# Mutating a helical minibinder against an SDR family oxidoreductase

The target was an oxidoreductase of the short-chain dehydrogenase/reductase (SDR) family from Actinomycetes, possibly one domain of the full protein. Its binding site combined loops bearing polar and charged groups with a helical stretch rich in methionine and other nonpolar residues.

Target sequence: MRGLQGKRIVIAGGAAGIGASTAERLTKEGASVVIGDRNLDAAQTTAKRLNETGGTALAVEFDLADESSIQALIHTAVTELGGIDGLFNVGADLSPQNLGRDTNLLDMDLAVWRRTFEVNLFGYALTCRAAIPHLLAQGGGAIVNTSSGSAWIGEPERPAYGASKAAINALTRHIASAWGKQGIRCNTVAPGVTMTETAQQQAGEELKAMVLGMVRSPRLGLPADPAAAATFLLSDDATWVNGQAWSIDGGMTIRD

Starting binder, 64 residues: SSETDVKLDELRLALSQIMDLHGLMVQIAEKSGSEADTKKAAKPKELFNEFAADLRAQEEEAAQ

Modelled complex:
Amino acid sequence: MRGLQGKRIVIAGGAAGIGASTAERLTKEGASVVIGDRNLDAAQTTAKRLNETGGTALAVEFDLADESSIQALIHTAVTELGGIDGLFNVGADLSPQNLGRDTNLLDMDLAVWRRTFEVNLFGYALTCRAAIPHLLAQGGGAIVNTSSGSAWIGEPERPAYGASKAAINALTRHIASAWGKQGIRCNTVAPGVTMTETAQQQAGEELKAMVLGMVRSPRLGLPADPAAAATFLLSDDATWVNGQAWSIDGGMTIRD
Amino acid sequence: SSETDVKLDELRLALSQIMDLHGLMVQIAEKSGSEADTKKAAKPKELFNEFAADLRAQEEEAAQ
């Protein structure tokens, strides 16, 4: 890919999974990364691994629910890298407060709504808000947000999750519209089921077969699949791609 | 431990993604009206419930 050599990218949620796979791909393409995560030890382990393979990576503790930690993440990246060229938002609220408790509109606790929006939407808005002035100061840059198929699939459960993911797509369009002429691109990736090594080990044969039956691919998705799309969107090969939401799901969903 | 926390987050992500699959299969069953598609659409929710129970057990062990 063109134009990643020497780019300085913040990954918000980069200790594992799609975020870590994206950090790896970016460093292999010659970018420097700051890996932000709630789990500092895991972020440091990932950064160490990437540095040992010839990359440039730093780890920073942060929380999408903590505005001051979000500001510190971006300021540390600017200080340590001499600026930033891009941002990848990939973290989500997967805490026990929300997972399995986002039932339906009648039965769910309003606290689940508030927590889901605080992390998934406001956290993303605040990372973008902190990064955009730095991108503008150097004539532009790229932002990638992470959504989900739930943003446009009608589901009988998870109203807060689906609404938050649809709102991320709207945030992406806002940023592209407001600062596109000033050289900021903002796009969204919507991953399908991505089987980490841990998820593959824990998933039963029936679940894997069911996922495989729903994708239009001869294989299950891996974290490297959405990571490749995010890396492309951060690159200079994507300079005409702005405001888009791409389903990276092996063709599980098909839409305009 | 940080390794355990990473594994729990990966499992939590998988659970969230299984619900995306469930939603899609419900839409297909509603459009087709077929009994076979209706039965298939119930499976992701059943698997979600089983996997979520296993995850909660692992979360309780990690908290000890």

All structures and changes in binding described here were computed, and none was measured. Each variant was made from the best design so far and compared with it. Mutated positions always refer to the binder.

## R12 to Q, L21 to Y

Predicted binding was reduced after R to Q at position 12 and L to Y at position 21. Q12 kept the arginine's contacts with target L94 and L99. Y21 still lay against target V211 and M214 but exchanged M210 for M252. The larger, more polar ring may have suited this nonpolar patch less well, though neither mutation was tested alone.

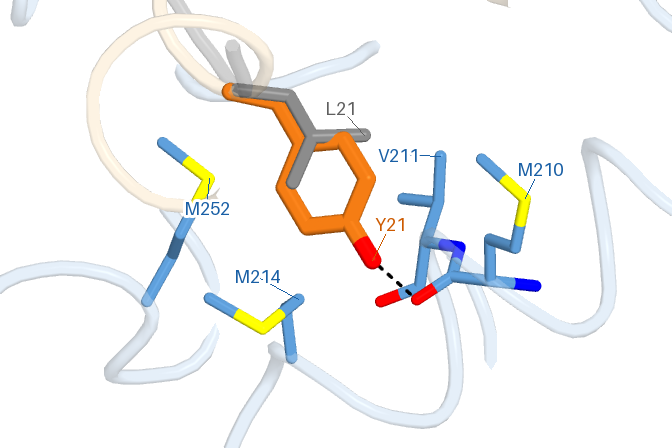
L to Y at position 21, with the old side chain gray, the new one orange, and target M210, V211, M214 and M252 blue. These views use one predicted model apiece and draw its polar contacts as dashes; only those that persist from model to model count as bonds in the text.

## L15 to V, D20 to R, K43 to N

For L to V at position 15, D to R at position 20 and K to N at position 43, predicted binding was far lower. The variant could not be placed reliably. Previously, L15 had touched target L99, while D20 and K43 had formed salt bridges with target R158 and E206, respectively. Putting a positive charge beside R158 was a plausible source of repulsion.

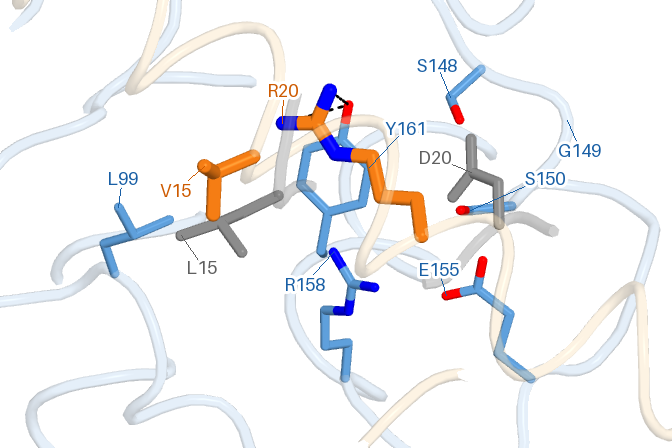
D to R at position 20 and L to V at position 15, with target L99, S148, E155 and R158.

## L24 to F, K43 to A, F51 to I

Together, L to F at position 24, K to A at position 43 and F to I at position 51 were a predicted loss for binding. F24 added contacts with target I153 and T253, but A43 could not pair with target E206, and I51 only grazed target Q202. The extra packing apparently did not make up for the losses.

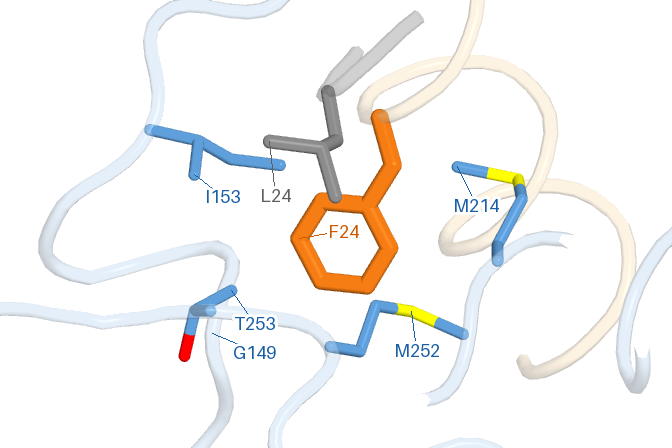
L to F at position 24, with target I153, M214, M252 and T253.

## R12 to A, Q17 to M, I18 to K

The computed outcome of R to A at position 12, Q to M at position 17 and I to K at position 18 was a large loss of binding. No dependable complex emerged. Q17 had hydrogen-bonded to the backbone of target G192 and T194, a role methionine is poorly equipped for. K18 would also have brought charge toward nonpolar target L207.

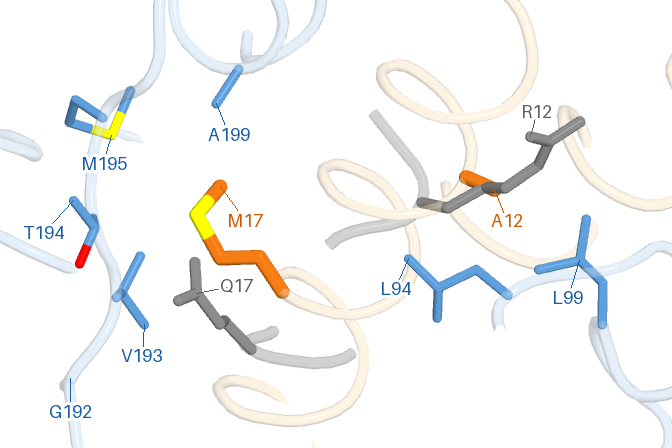
Q to M at position 17 and R to A at position 12, with target L94, L99, G192 and T194.

## V6 to S, E10 to V, L11 to A

Modelled binding fell after V to S at position 6, E to V at position 10 and L to A at position 11. The binder's placement was uncertain. Valine could not have supplied E10's side-chain hydrogen bond to target T198, and alanine probably offered less packing than L11 against target T198 and Q202.

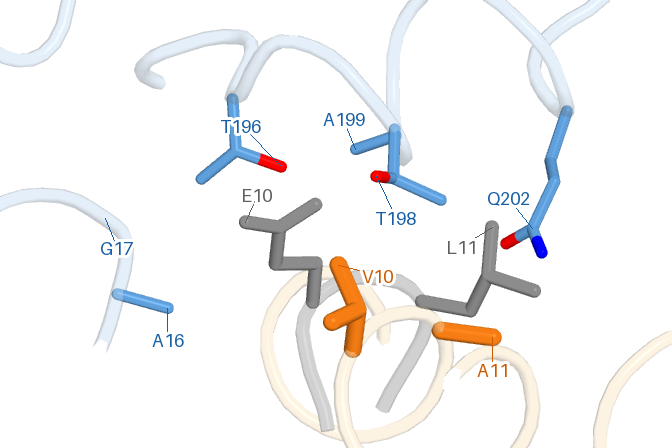
E to V at position 10 and L to A at position 11, with target T196, T198 and Q202.

## Q27 to F, K45 to I, E59 to D

For Q to F at position 27, K to I at position 45 and E to D at position 59, predicted binding was steady. F27 met target P156, D59 stayed against target P96, and I45 gave up the salt bridge to target E157. That bridge was perhaps dispensable, or its loss was offset. The mutations were not kept.

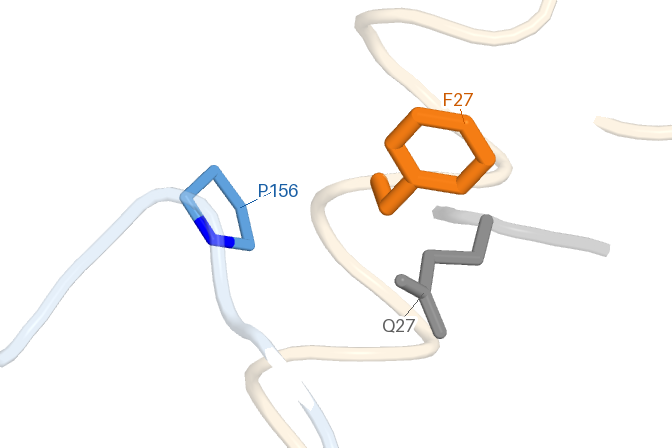
Q to F at position 27 beside target P156, with the old binder laid onto the new pose.

## D9 to E, S16 to V

In the prediction, D to E at position 9 with S to V at position 16 was a non-event for binding. Position 9 stayed at the fringe. V16 kept the backbone hydrogen bond to target R158 and traded serine's side-chain hydrogen bonds for packing against target Y161, suggesting that the hydroxyl was not essential. The start remained the best design so far.

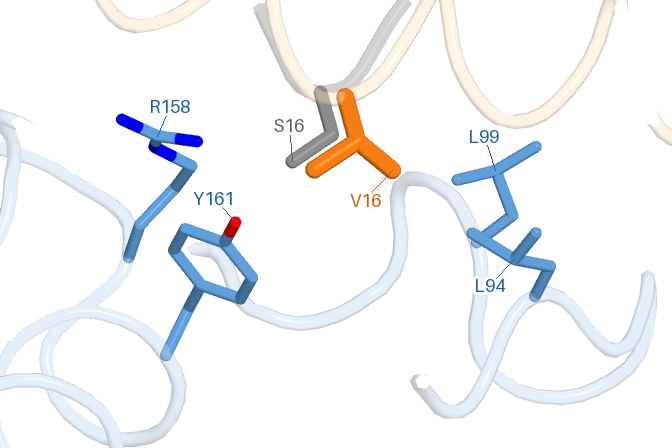
S to V at position 16, with target L94, L99, R158 and Y161.

## Q17 to Y, Q27 to Y, E59 to W

The predicted outcome of Q to Y at positions 17 and 27 and E to W at position 59 was a large loss of binding. No reliable arrangement was found. Tyrosine may have been too bulky where Q17 had bonded to target G192 and T194, although the other two new rings could have contributed.

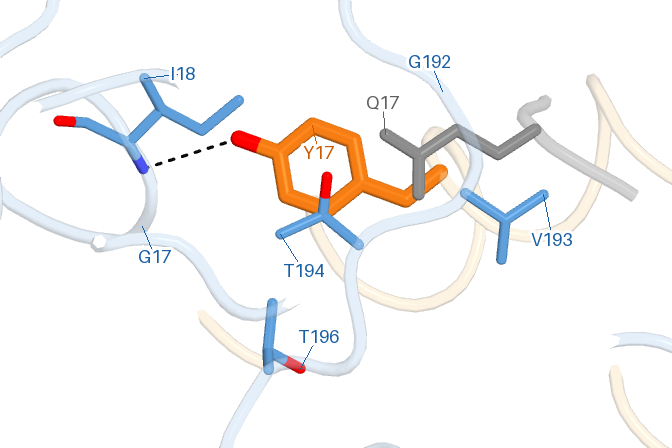
Q to Y at position 17, with target G192, V193 and T194.

## S2 to E, G23 to I, M25 to W

Expected binding was reduced after S to E at position 2, G to I at position 23 and M to W at position 25. E2 exchanged a hydrogen bond to target N39 for bonds to A42 and T45, and I23 reached target P156. However, W25 lost target M210, and binder K45 lost its salt bridge. These mixed changes did not single out a cause.

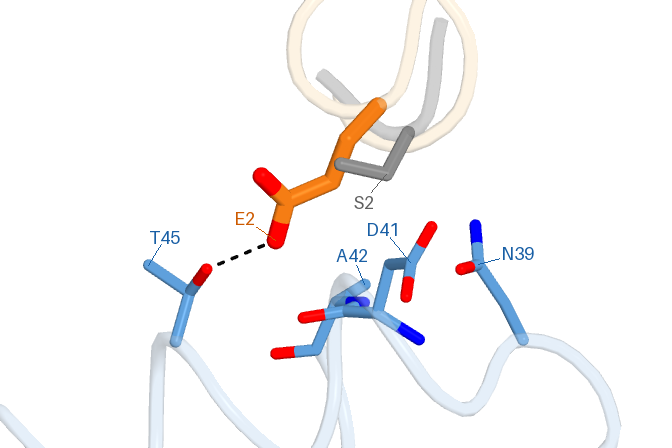
S to E at position 2, with target N39, D41, A42 and T45.

## G23 to L, R56 to Y

For G to L at position 23 and R to Y at position 56, computed binding was far lower. The model gave no trustworthy placement. Both original residues had only skimmed the target, so lost contacts explained little. Leucine may have crowded the target loop from I153 to E155, where glycine had needed almost no room.

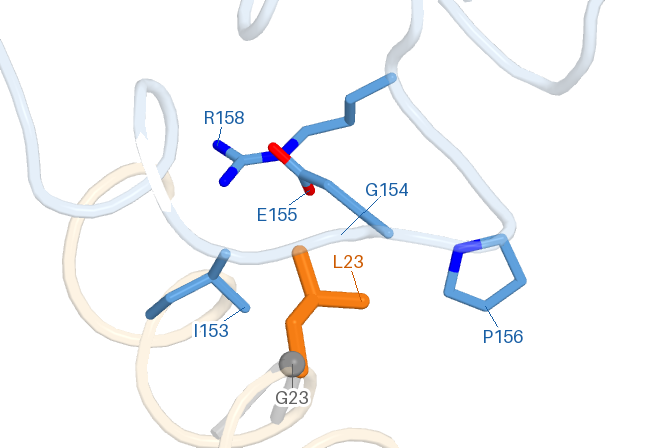
G to L at position 23, with target I153, G154, E155 and P156.

## R12 to K, Q27 to R

The pairing of R to K at position 12 and Q to R at position 27 was a predicted loss for binding. R27 gained a hydrogen bond to the backbone of target I153. K12 and binder L15 both lost target L99, however, and binder K43 lost its salt bridge. Preserving the charge at position 12 may not have replaced arginine's reach.

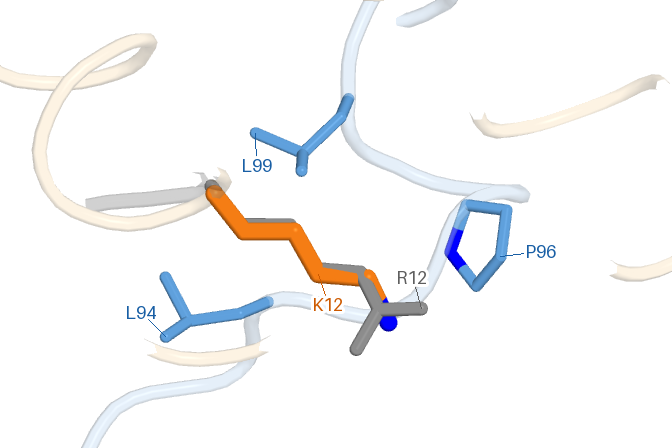
R to K at position 12, with target L94, P96 and L99.

## I18 to V, G23 to P

The modelled outcome of I to V at position 18 and G to P at position 23 was a loss of binding. V18 still touched target L207, and P23 added packing against target I153 and E155, so the contacts did not explain it. Proline, which lacks a backbone NH, may have strained the first helix.

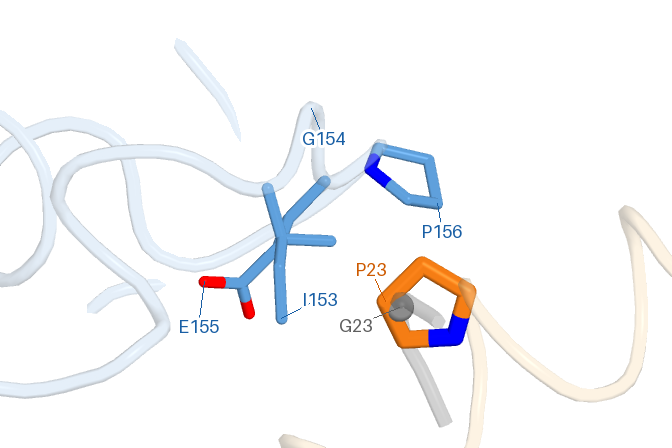
G to P at position 23, with target I153, G154, E155 and P156.

## V6 to Q, K7 to G

Predicted binding declined after V to Q at position 6 and K to G at position 7. Q6 settled against target A42, but binder positions 7, 10 and 11 all lost their packing against target T198. Glycine removed a contacting side chain and may also have loosened the helix.

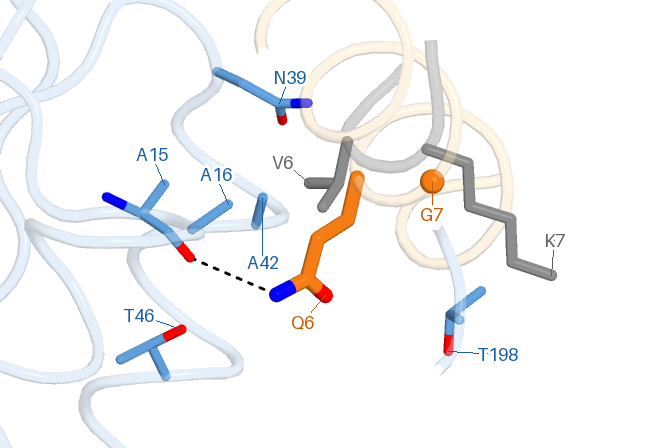
V to Q at position 6 and K to G at position 7, with target N39, A42 and T198.

## K43 to R, F48 to V

For K to R at position 43 and F to V at position 48, predicted binding was far higher. R43 kept the salt bridge to target E206 but no longer touched M210. F48 had only brushed target G100, and V48 made no lasting contact. Elsewhere, binder L11, L21 and Q27 gained packing against target A199, V193 and I153, respectively.

Arginine's guanidinium may have paired better with the carboxylate, or the smaller valine may have let the helices settle differently. Both mutations were carried forward in the new best design so far.

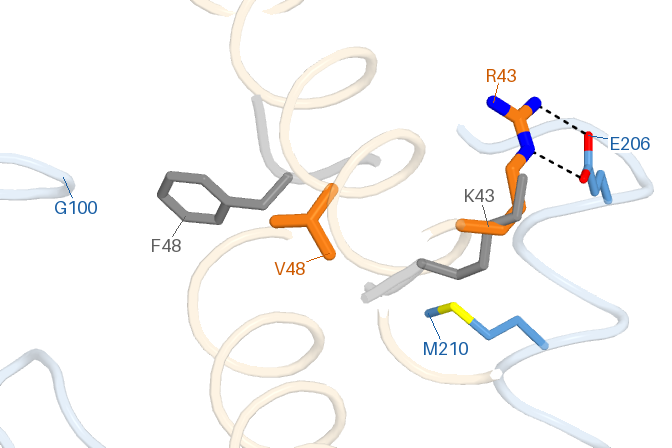
K to R at position 43 and F to V at position 48, with target G100, E206 and M210.

## L21 to F, F51 to E, L55 to P

Combined, L to F at position 21, F to E at position 51 and L to P at position 55 were a large predicted loss for binding. With no reliable pose, each was suspect. F21 could have crowded the patch around target V211 and M214, E51 put charge where a ring had met target A203 and L207, and P55 could have disrupted the second helix.

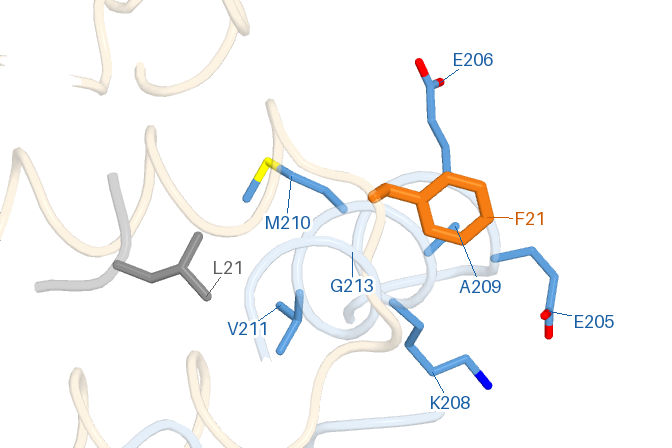
L to F at position 21, with the variant laid onto the earlier design's pose and target E206, M210 and V211 shown.

## K7 to Q, L24 to E, P44 to F

The predicted outcome of K to Q at position 7, L to E at position 24 and P to F at position 44 was a large gain in binding. Q7 stayed against target T198, while E24 largely withdrew from target I153, M214 and M252. Where P44 had touched only target M210, F44 covered L207, M210 and V211.

Broader nonpolar packing and the removal of a helical proline offered the likeliest explanation, though no variant isolated it. All three mutations joined the best design so far.

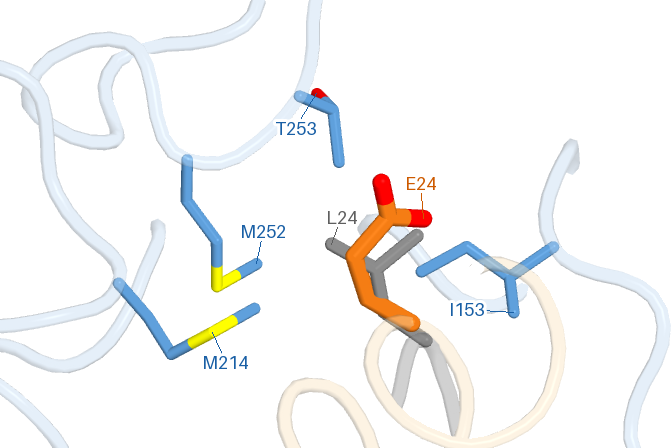
L to E at position 24, with target I153, M214, M252 and T253.

## Q7 to N, F44 to Y, F51 to L

Computed binding was greatly reduced after Q to N at position 7, F to Y at position 44 and F to L at position 51. N7 scarcely reached target T198, Y44 lost target V211, and L51 only grazed target Q202 and A203. Two smaller side chains and a hydroxyl near a nonpolar patch could each have contributed.

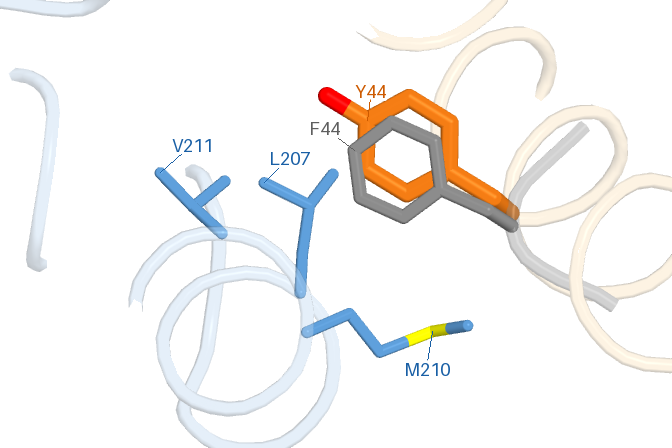
F to Y at position 44, with target L207, M210 and V211.

## Q7 to K, S16 to A, R56 to K

For Q to K at position 7, S to A at position 16 and R to K at position 56, predicted binding was about level. K7 still met target T198. A16 lost the hydrogen bond to target Y161 but kept its backbone bond to target R158, again suggesting a dispensable hydroxyl. K56 lost a bond to the backbone of target L99. These mutations were not kept.

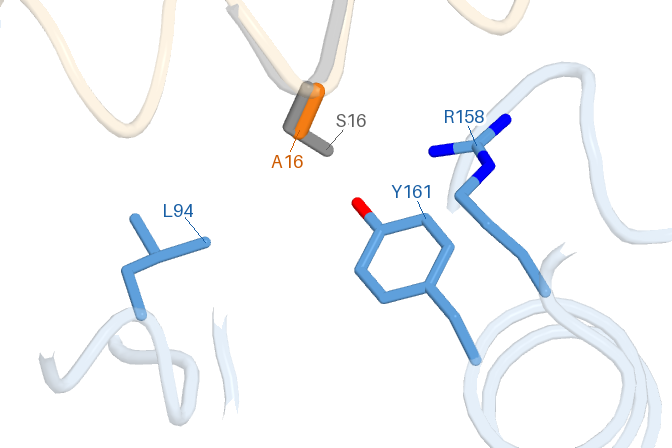
S to A at position 16, with target L94, R158 and Y161.

## The overall best design

The best design carried K to Q at position 7, L to E at position 24, K to R at position 43, P to F at position 44 and F to V at position 48. It was predicted to bind far better than the start, with a confidently modelled interface.

Final sequence: SSETDVQLDELRLALSQIMDLHGEMVQIAEKSGSEADTKKAARFKELVNEFAADLRAQEEEAAQ

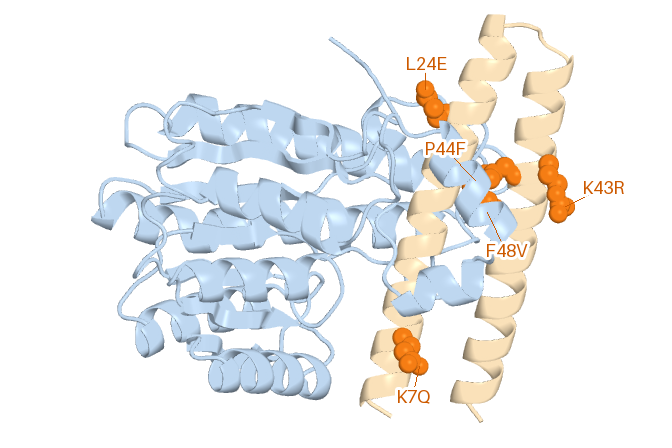
The final complex, with the target pale blue, the binder pale orange and side chains that differ from the start as orange spheres.

## What this target wants from a binder

Because mutations came in groups, preferences at single positions remained inferences. On the first helix, the predictions favored matched polar groups: E10 for target T196 and T198, the Q17 amide for target G192 and T194, and acidic D20 for target S148 and R158. They also favored a long R12 against target L94 and L99, and aliphatic I18 and L21 on the nonpolar surface around target V193.

On the second helix, they favored R43 opposite target E206, accompanied by V48, along with a nonpolar ring at position 44 across target L207, M210 and V211, and another at position 51 against target Q202 and A203.

Binder positions 9, 16 and 45 appeared more forgiving. The predictions argued against variants that reversed the charge at position 20, replaced Q17 or F51, enlarged L21 or G23, added a hydroxyl to F44, or introduced proline or glycine into a helix.